# Side-chain swaps in a nanobody against a PPOX class enzyme

The target is a PPOX class probable F420-dependent enzyme from Actinomycetes.

Target sequence: MTALPEAARALVDAPEFAVLATGERHQCVMWVGRDGDELFMVTKDFRRQARDVAADPRVSVVLYARDKPQHYARIEGVARLESEGATALMDRLALAYTGAPHVVADPAQETSRVVLRITPDKVAVYGSPR

Starting nanobody, numbered sequentially along the chain: QVQLQESGGGLVQAGGSLRLSCAASGSTISTFDIGWYRQAPGKLRELVAAIDDTGYTGYADSVKGRFTISRDNAKNTVYLQMNSLKAEDTAVYYCNAWVIRGYQLYDYWGQGTQVTVSS

Modelled complex:
Amino acid sequence: MTALPEAARALVDAPEFAVLATGERHQCVMWVGRDGDELFMVTKDFRRQARDVAADPRVSVVLYARDKPQHYARIEGVARLESEGATALMDRLALAYTGAPHVVADPAQETSRVVLRITPDKVAVYGSPR
Amino acid sequence: QVQLQESGGGLVQAGGSLRLSCAASGSTISTFDIGWYRQAPGKLRELVAAIDDTGYTGYADSVKGRFTISRDNAKNTVYLQMNSLKAEDTAVYYCNAWVIRGYQLYDYWGQGTQVTVSS
Repeated sequence: MTALPEAARALVDAPEFAVLATGERHQCVMWVGRDGDELFMVTKDFRRQARDVAADPRVSVVLYARDKPQHYARIEGVARLESEGATALMDRLALAYTGAPHVVADPAQETSRVVLRITPDKVAVYGSPR
Repeated sequence: QVQLQESGGGLVQAGGSLRLSCAASGSTISTFDIGWYRQAPGKLRELVAAIDDTGYTGYADSVKGRFTISRDNAKNTVYLQMNSLKAEDTAVYYCNAWVIRGYQLYDYWGQGTQVTVSS
């Protein structure tokens, strides 16, 4: 478990978009949040990143300041899949990125959502914030 | 903004086949992940089959080898071919189109189509 530097926390909280790397060569852009120094993302259980984490929990995350891309964080860690709490975390992510929570009218719709919870073990921050 | 319309359900004898369609209007769904879900009375909605924008597919174990998901981006439509139907396949079938792009979340559901398999 590695504490996130304040600059990395700021990139997550901005929020900036995360590039998540899973498996050998799969990369995708994700919404990201944090609880303390642990990261979370929400996706659907059939998505490639969820399948990749189930097979190999090693992940890498890059976030960069979109107006100063030379300022970025690289976060390596171990991901785990969680089904509980996905609706609440999706609401938090939607509020952060869109300004409104994602309200689910039918709870049965949430059976396909999964949380990727990421425990960092290596963190590097590059460049200076603006 | 996107509306999804399922069709192709109905009554079919066990061992028969049906093809469900999920037609999209309002915007293209070629870049969306599409899932077919089903819900039998008194049960939770369950994932049956999924296809992503690159053509990668996944299936529930209960339908592997019998059901095939496909997409036709020119018609803005996704299909579920259901063969060797069984009574336990009786359910309302829903399609879902889902994607996060930038600061936008898109998560659309159709109204469902009934499939009833008689013995």

Every structure and effect described here is a computed prediction, and none rests on a binding measurement.

Variant 1. A50V scores far below the starting design, which remains the template, the design on which further swaps are made. In CDR2, A50 rests against the target's F46, whereas the valine variant has no reliable modelled pose. A branched side chain may be too bulky beside that ring.

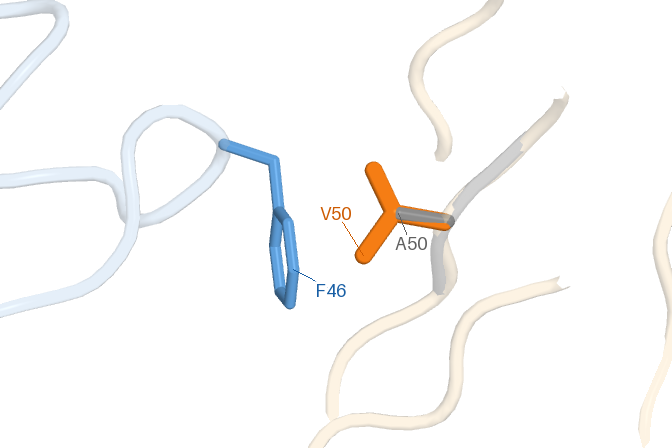
A50V is overlaid on the template's pose beside target F46, with the old side chain gray, the new one orange and the target blue. The close-ups each come from a single predicted structure, whose polar contacts are dashed; only those that persist from model to model count as bonds in the text.

Variant 2. N96H/D107G also scores far below the template. In CDR3, N96 hydrogen-bonds to target K44, while D107 forms salt bridges with target K44 and R113 and a hydrogen bond to H102. The variant cannot be placed with confidence. Disruption of this polar network is a plausible cause, though either swap could be responsible.

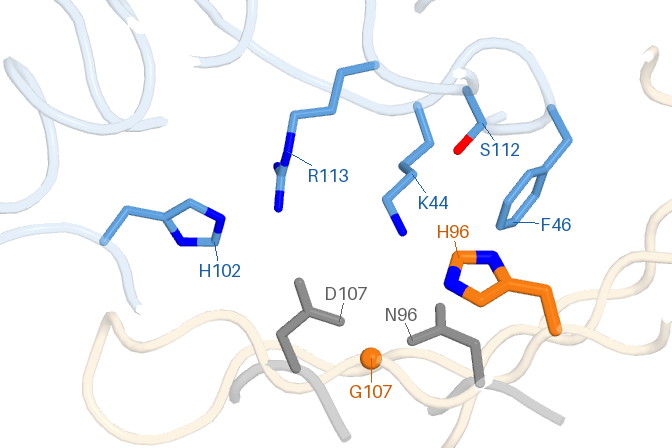
N96H/D107G is shown with target K44, F46, H102, S112 and R113.

Variant 3. W98Y/Y103R scores far above the template and replaces it. In CDR3, Y98 keeps tryptophan's contacts with target K44 and R47 but loses T43. R103 lies against target F17 and Y97, as the tyrosine did, and trades a hydrogen bond to R66 for one to the Y97 backbone, despite the nearby positive charge of R66. Framework residues R45 and W109 gain contact with target A108 and S112, while binder D33 and L105 lose their packing against R47 and H102, respectively. The gain cannot be assigned to either swap alone.

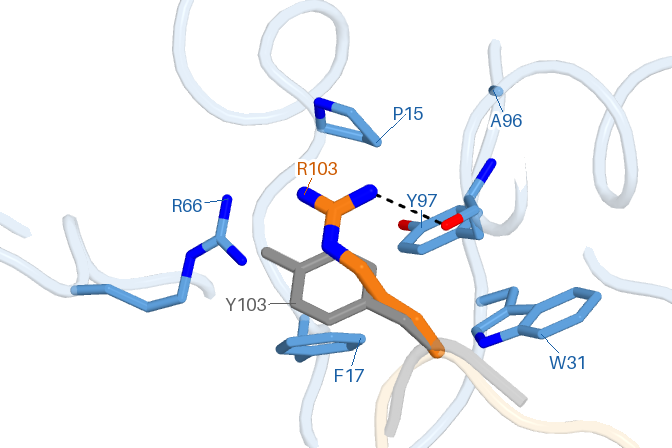
Y103R is shown among target P15, F17, W31, R66, A96 and Y97.

Variant 4. T57S scores below the template. T57, in CDR2, makes a backbone hydrogen bond to target R51, which serine only grazes. Since both residues offer the same backbone groups, threonine's branched side chain may help by holding the chain in position.

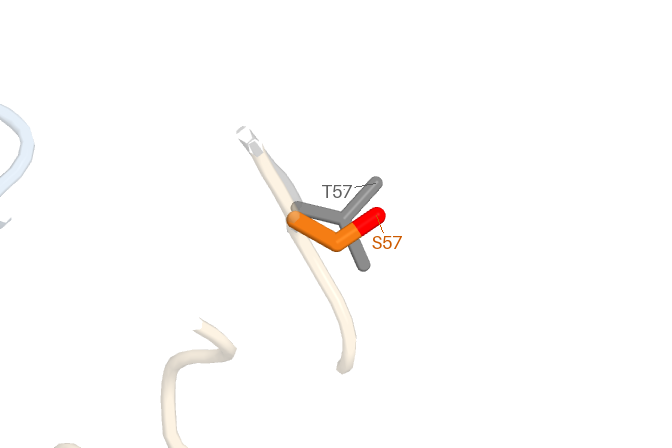
T57S is shown with no target residue near enough to be drawn.

Variant 5. With T57W/D107E, the design scores far below the template. The original residues supply the backbone bond to target R51 and the salt bridges to K44 and R113, and no dependable pose emerges after the swaps. Glutamate preserves the charge, so its extra length or the bulk of tryptophan may be the obstacle.

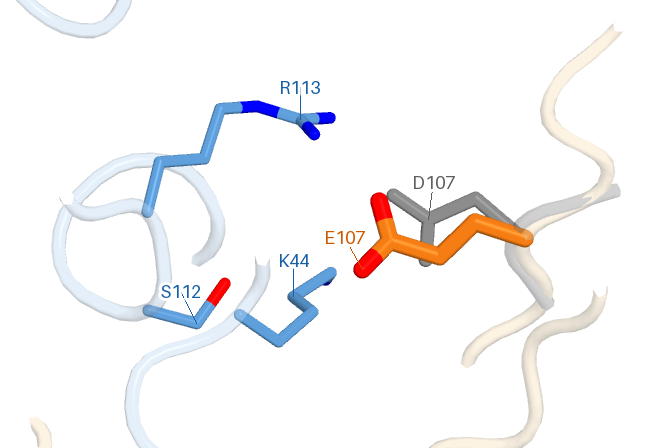
D107E is overlaid on the template's pose near target K44, S112 and R113.

Variant 6. Y98F/R103N scores far below the template. F98 still touches target K44 but leaves R47, and N103 retains both the packing against target F17 and Y97 and the bond to the Y97 backbone. Binder D33 regains packing against R47, while W109 loses target S112. These modest changes do not readily explain so large a drop.

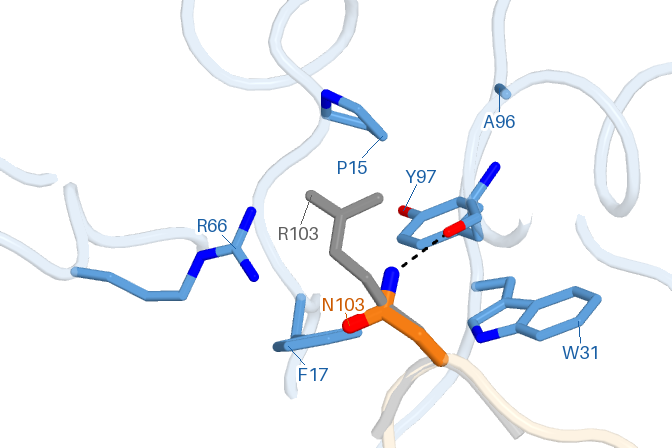
R103N is shown with target residues including F17, R66 and Y97.

Variant 7. D107N scores far above the template and is carried forward. The neutral amide gives up the salt bridges to target K44 and R113 for a hydrogen bond to Q109, and the pose shifts. Binder D33 now pairs with K44 and packs against R47, while framework Y37 leaves target D45, F46 and S112 for A108. Removing a charge appears to let the whole interface settle into a more favorable arrangement.

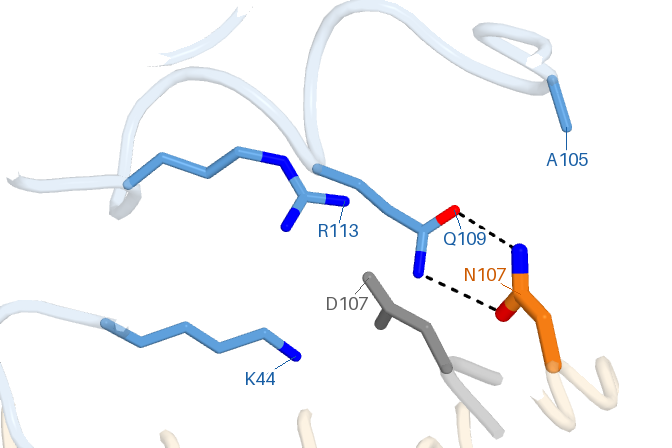
D107N is shown with target K44, A105, Q109 and R113.

Variant 8. D33K/Y56Q scores far below the new template. D33, in CDR1, forms salt bridges with target K44 and R47, and Y56, in CDR2, lies against target R48 and R51. The variant's placement is uncertain. Lysine would probably be repelled where aspartate is attracted, although the loss of the tyrosine may also contribute.

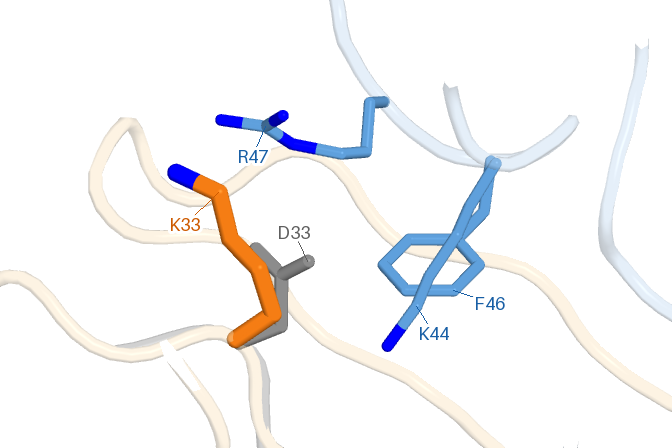
D33K is overlaid on the template's pose beside target K44, F46 and R47.

Variant 9. Y98K/R103N likewise scores far below the template. Binder Y98 now touches target K44 and hydrogen-bonds to R113, while R103 bonds to the backbone of target P15 and Y97. No trustworthy pose is found for the variant. Lysine between two basic residues may be unfavorable, but R103N, shared with variant 6, is also suspect.

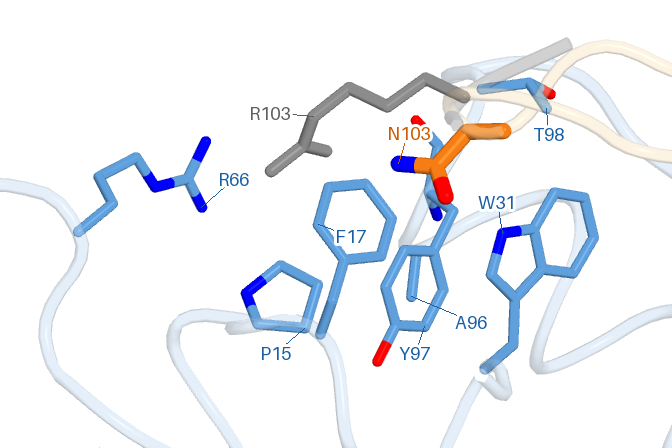
R103N is overlaid on the template's pose near target P15, F17, R66 and Y97.

Variant 10. D53E/R103Y scores about level with the template, which is retained. In CDR2, E53 preserves aspartate's salt bridge to target R47. Y103 keeps the packing against target F17 and Y97, replacing arginine's backbone bonds with a hydrogen bond to R66. The two arrangements may be comparable, unless the swaps offset each other.

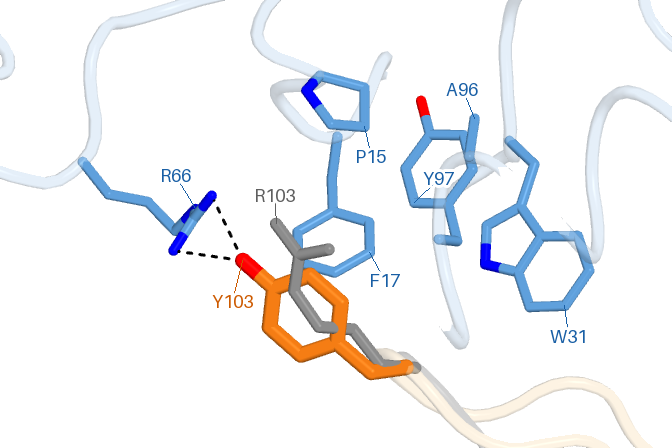
R103Y is shown with target residues including P15, F17, R66 and Y97.

Variant 11. Y56S/L105I scores above the template and takes its place. Where tyrosine lay against target R48 and R51, the small S56 keeps the R48 contact and hydrogen-bonds to the F46 backbone. In CDR3, L105 only brushed target M90, whereas I105 sits against W31. Either the new polar bond or the nonpolar contact could account for the gain.

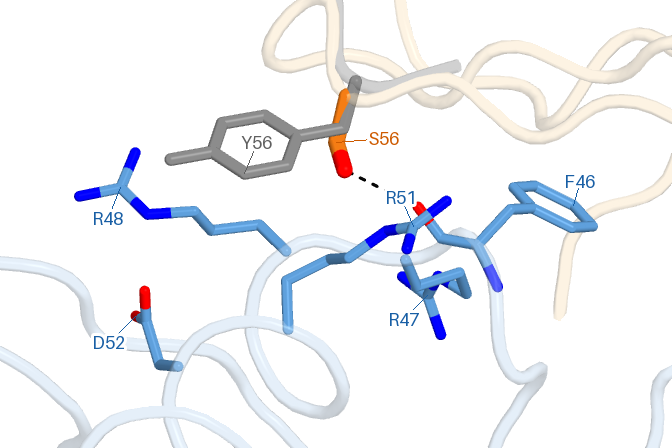
Y56S is shown with target F46, R47, R48, R51 and D52.

Variant 12. G102L scores about the same as the template and is not kept. Leucine preserves this CDR3 position's backbone hydrogen bond to target W31 and adds contact with F17, but binder R103 loses its bond to target P15. The gain and loss may cancel.

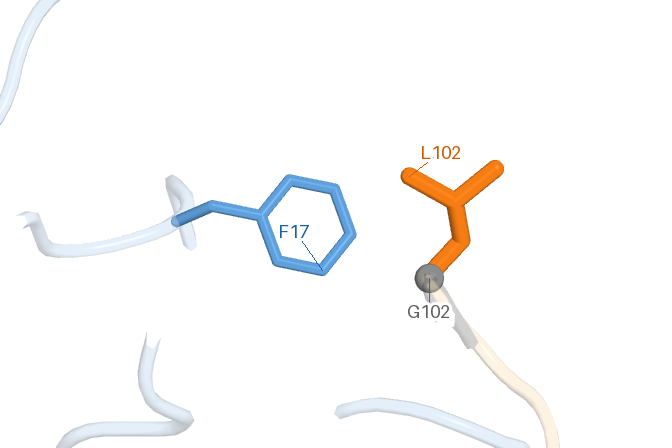
G102L is shown beside target F17.

Variant 13. D52Y/D53N scores far below the template. Binder D52 nestles against target F46 and R47 and hydrogen-bonds to the R48 backbone, while D53 now hardly reaches R47. The variant has no convincing pose. Crowding by the tyrosine, or the loss of two negative charges beside a basic loop, could explain this.

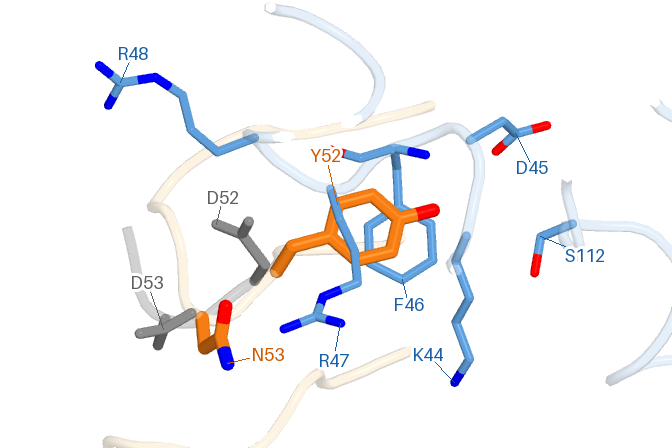
D52Y/D53N is overlaid on the template's pose near target K44, F46, R47 and R48.

Variant 14. D33Y scores far below the template. Aspartate pairs with target K44 and R47 and touches F46, and with tyrosine the complex cannot be modelled reliably. This single swap suggests that the site needs a small acidic residue, in keeping with variant 8.

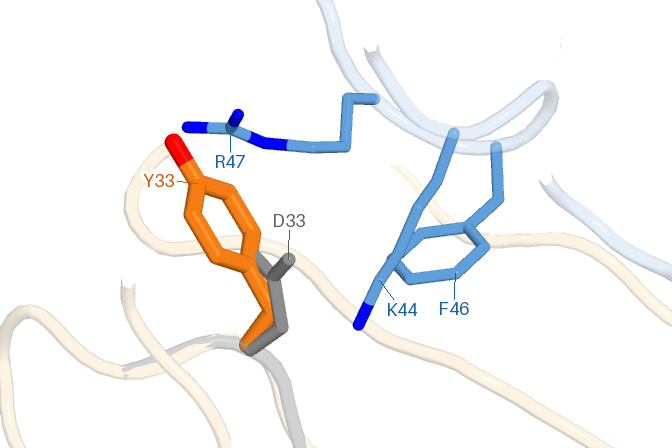
D33Y is overlaid on the template's pose beside target K44, F46 and R47.

Variant 15. Y98H scores on a par with the template and is not adopted. Both rings lie against target K44, but histidine hydrogen-bonds to K44 where tyrosine bonds to target R113. One polar ring seems able to stand in for the other.

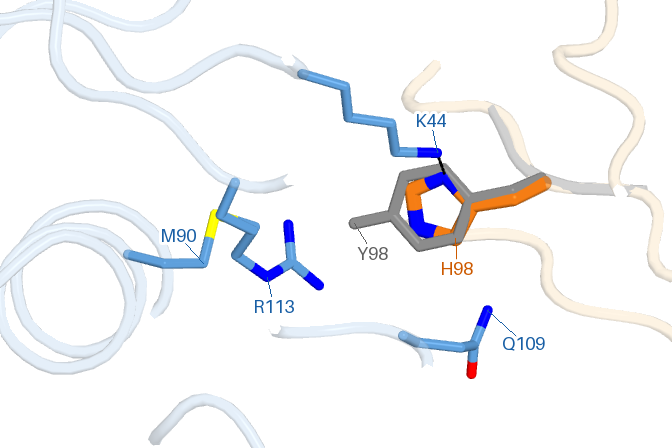
Y98H is shown with target K44, M90, Q109 and R113.

The best design overall is variant 11, which carries Y56S/W98Y/Y103R/L105I/D107N. It scores far above the starting nanobody, and its interface is predicted with confidence.

Final sequence: QVQLQESGGGLVQAGGSLRLSCAASGSTISTFDIGWYRQAPGKLRELVAAIDDTGSTGYADSVKGRFTISRDNAKNTVYLQMNSLKAEDTAVYYCNAYVIRGRQIYNYWGQGTQVTVSS

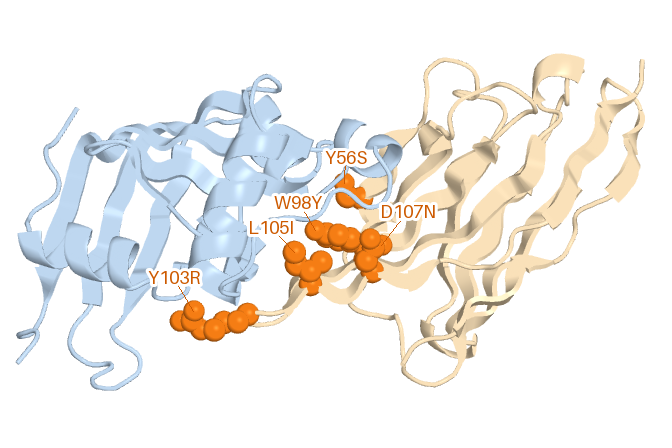
The final complex is shown with the target pale blue, the nanobody pale orange and the side chains that differ from the start as orange spheres.

The predictions favor a binder that meets the target's basic stretch from K44 to R51 with compact acidic and polar residues. Binder D33 pairs with K44 and R47, D52 and S56 bond to the target backbone, and T57 is preferred to serine. A small alanine suits binder position 50, and a polar ring, tyrosine or histidine, suits 98. Acidity is not favored everywhere: at 107, asparagine bonded to target Q109 scores far above a salt-bridged aspartate.

At the target's aromatic residues, the favored design places I100 and I105 against W31, bonds to it through the backbone at 102, and sets arginine, or possibly tyrosine, at 103 against F17 and Y97. The predictions argue against valine at binder position 50 and tyrosine at 33. On the weaker evidence of paired swaps, they also disfavor lysine at 33 or 98, bulky rings at 52 or 57, and asparagine at 103.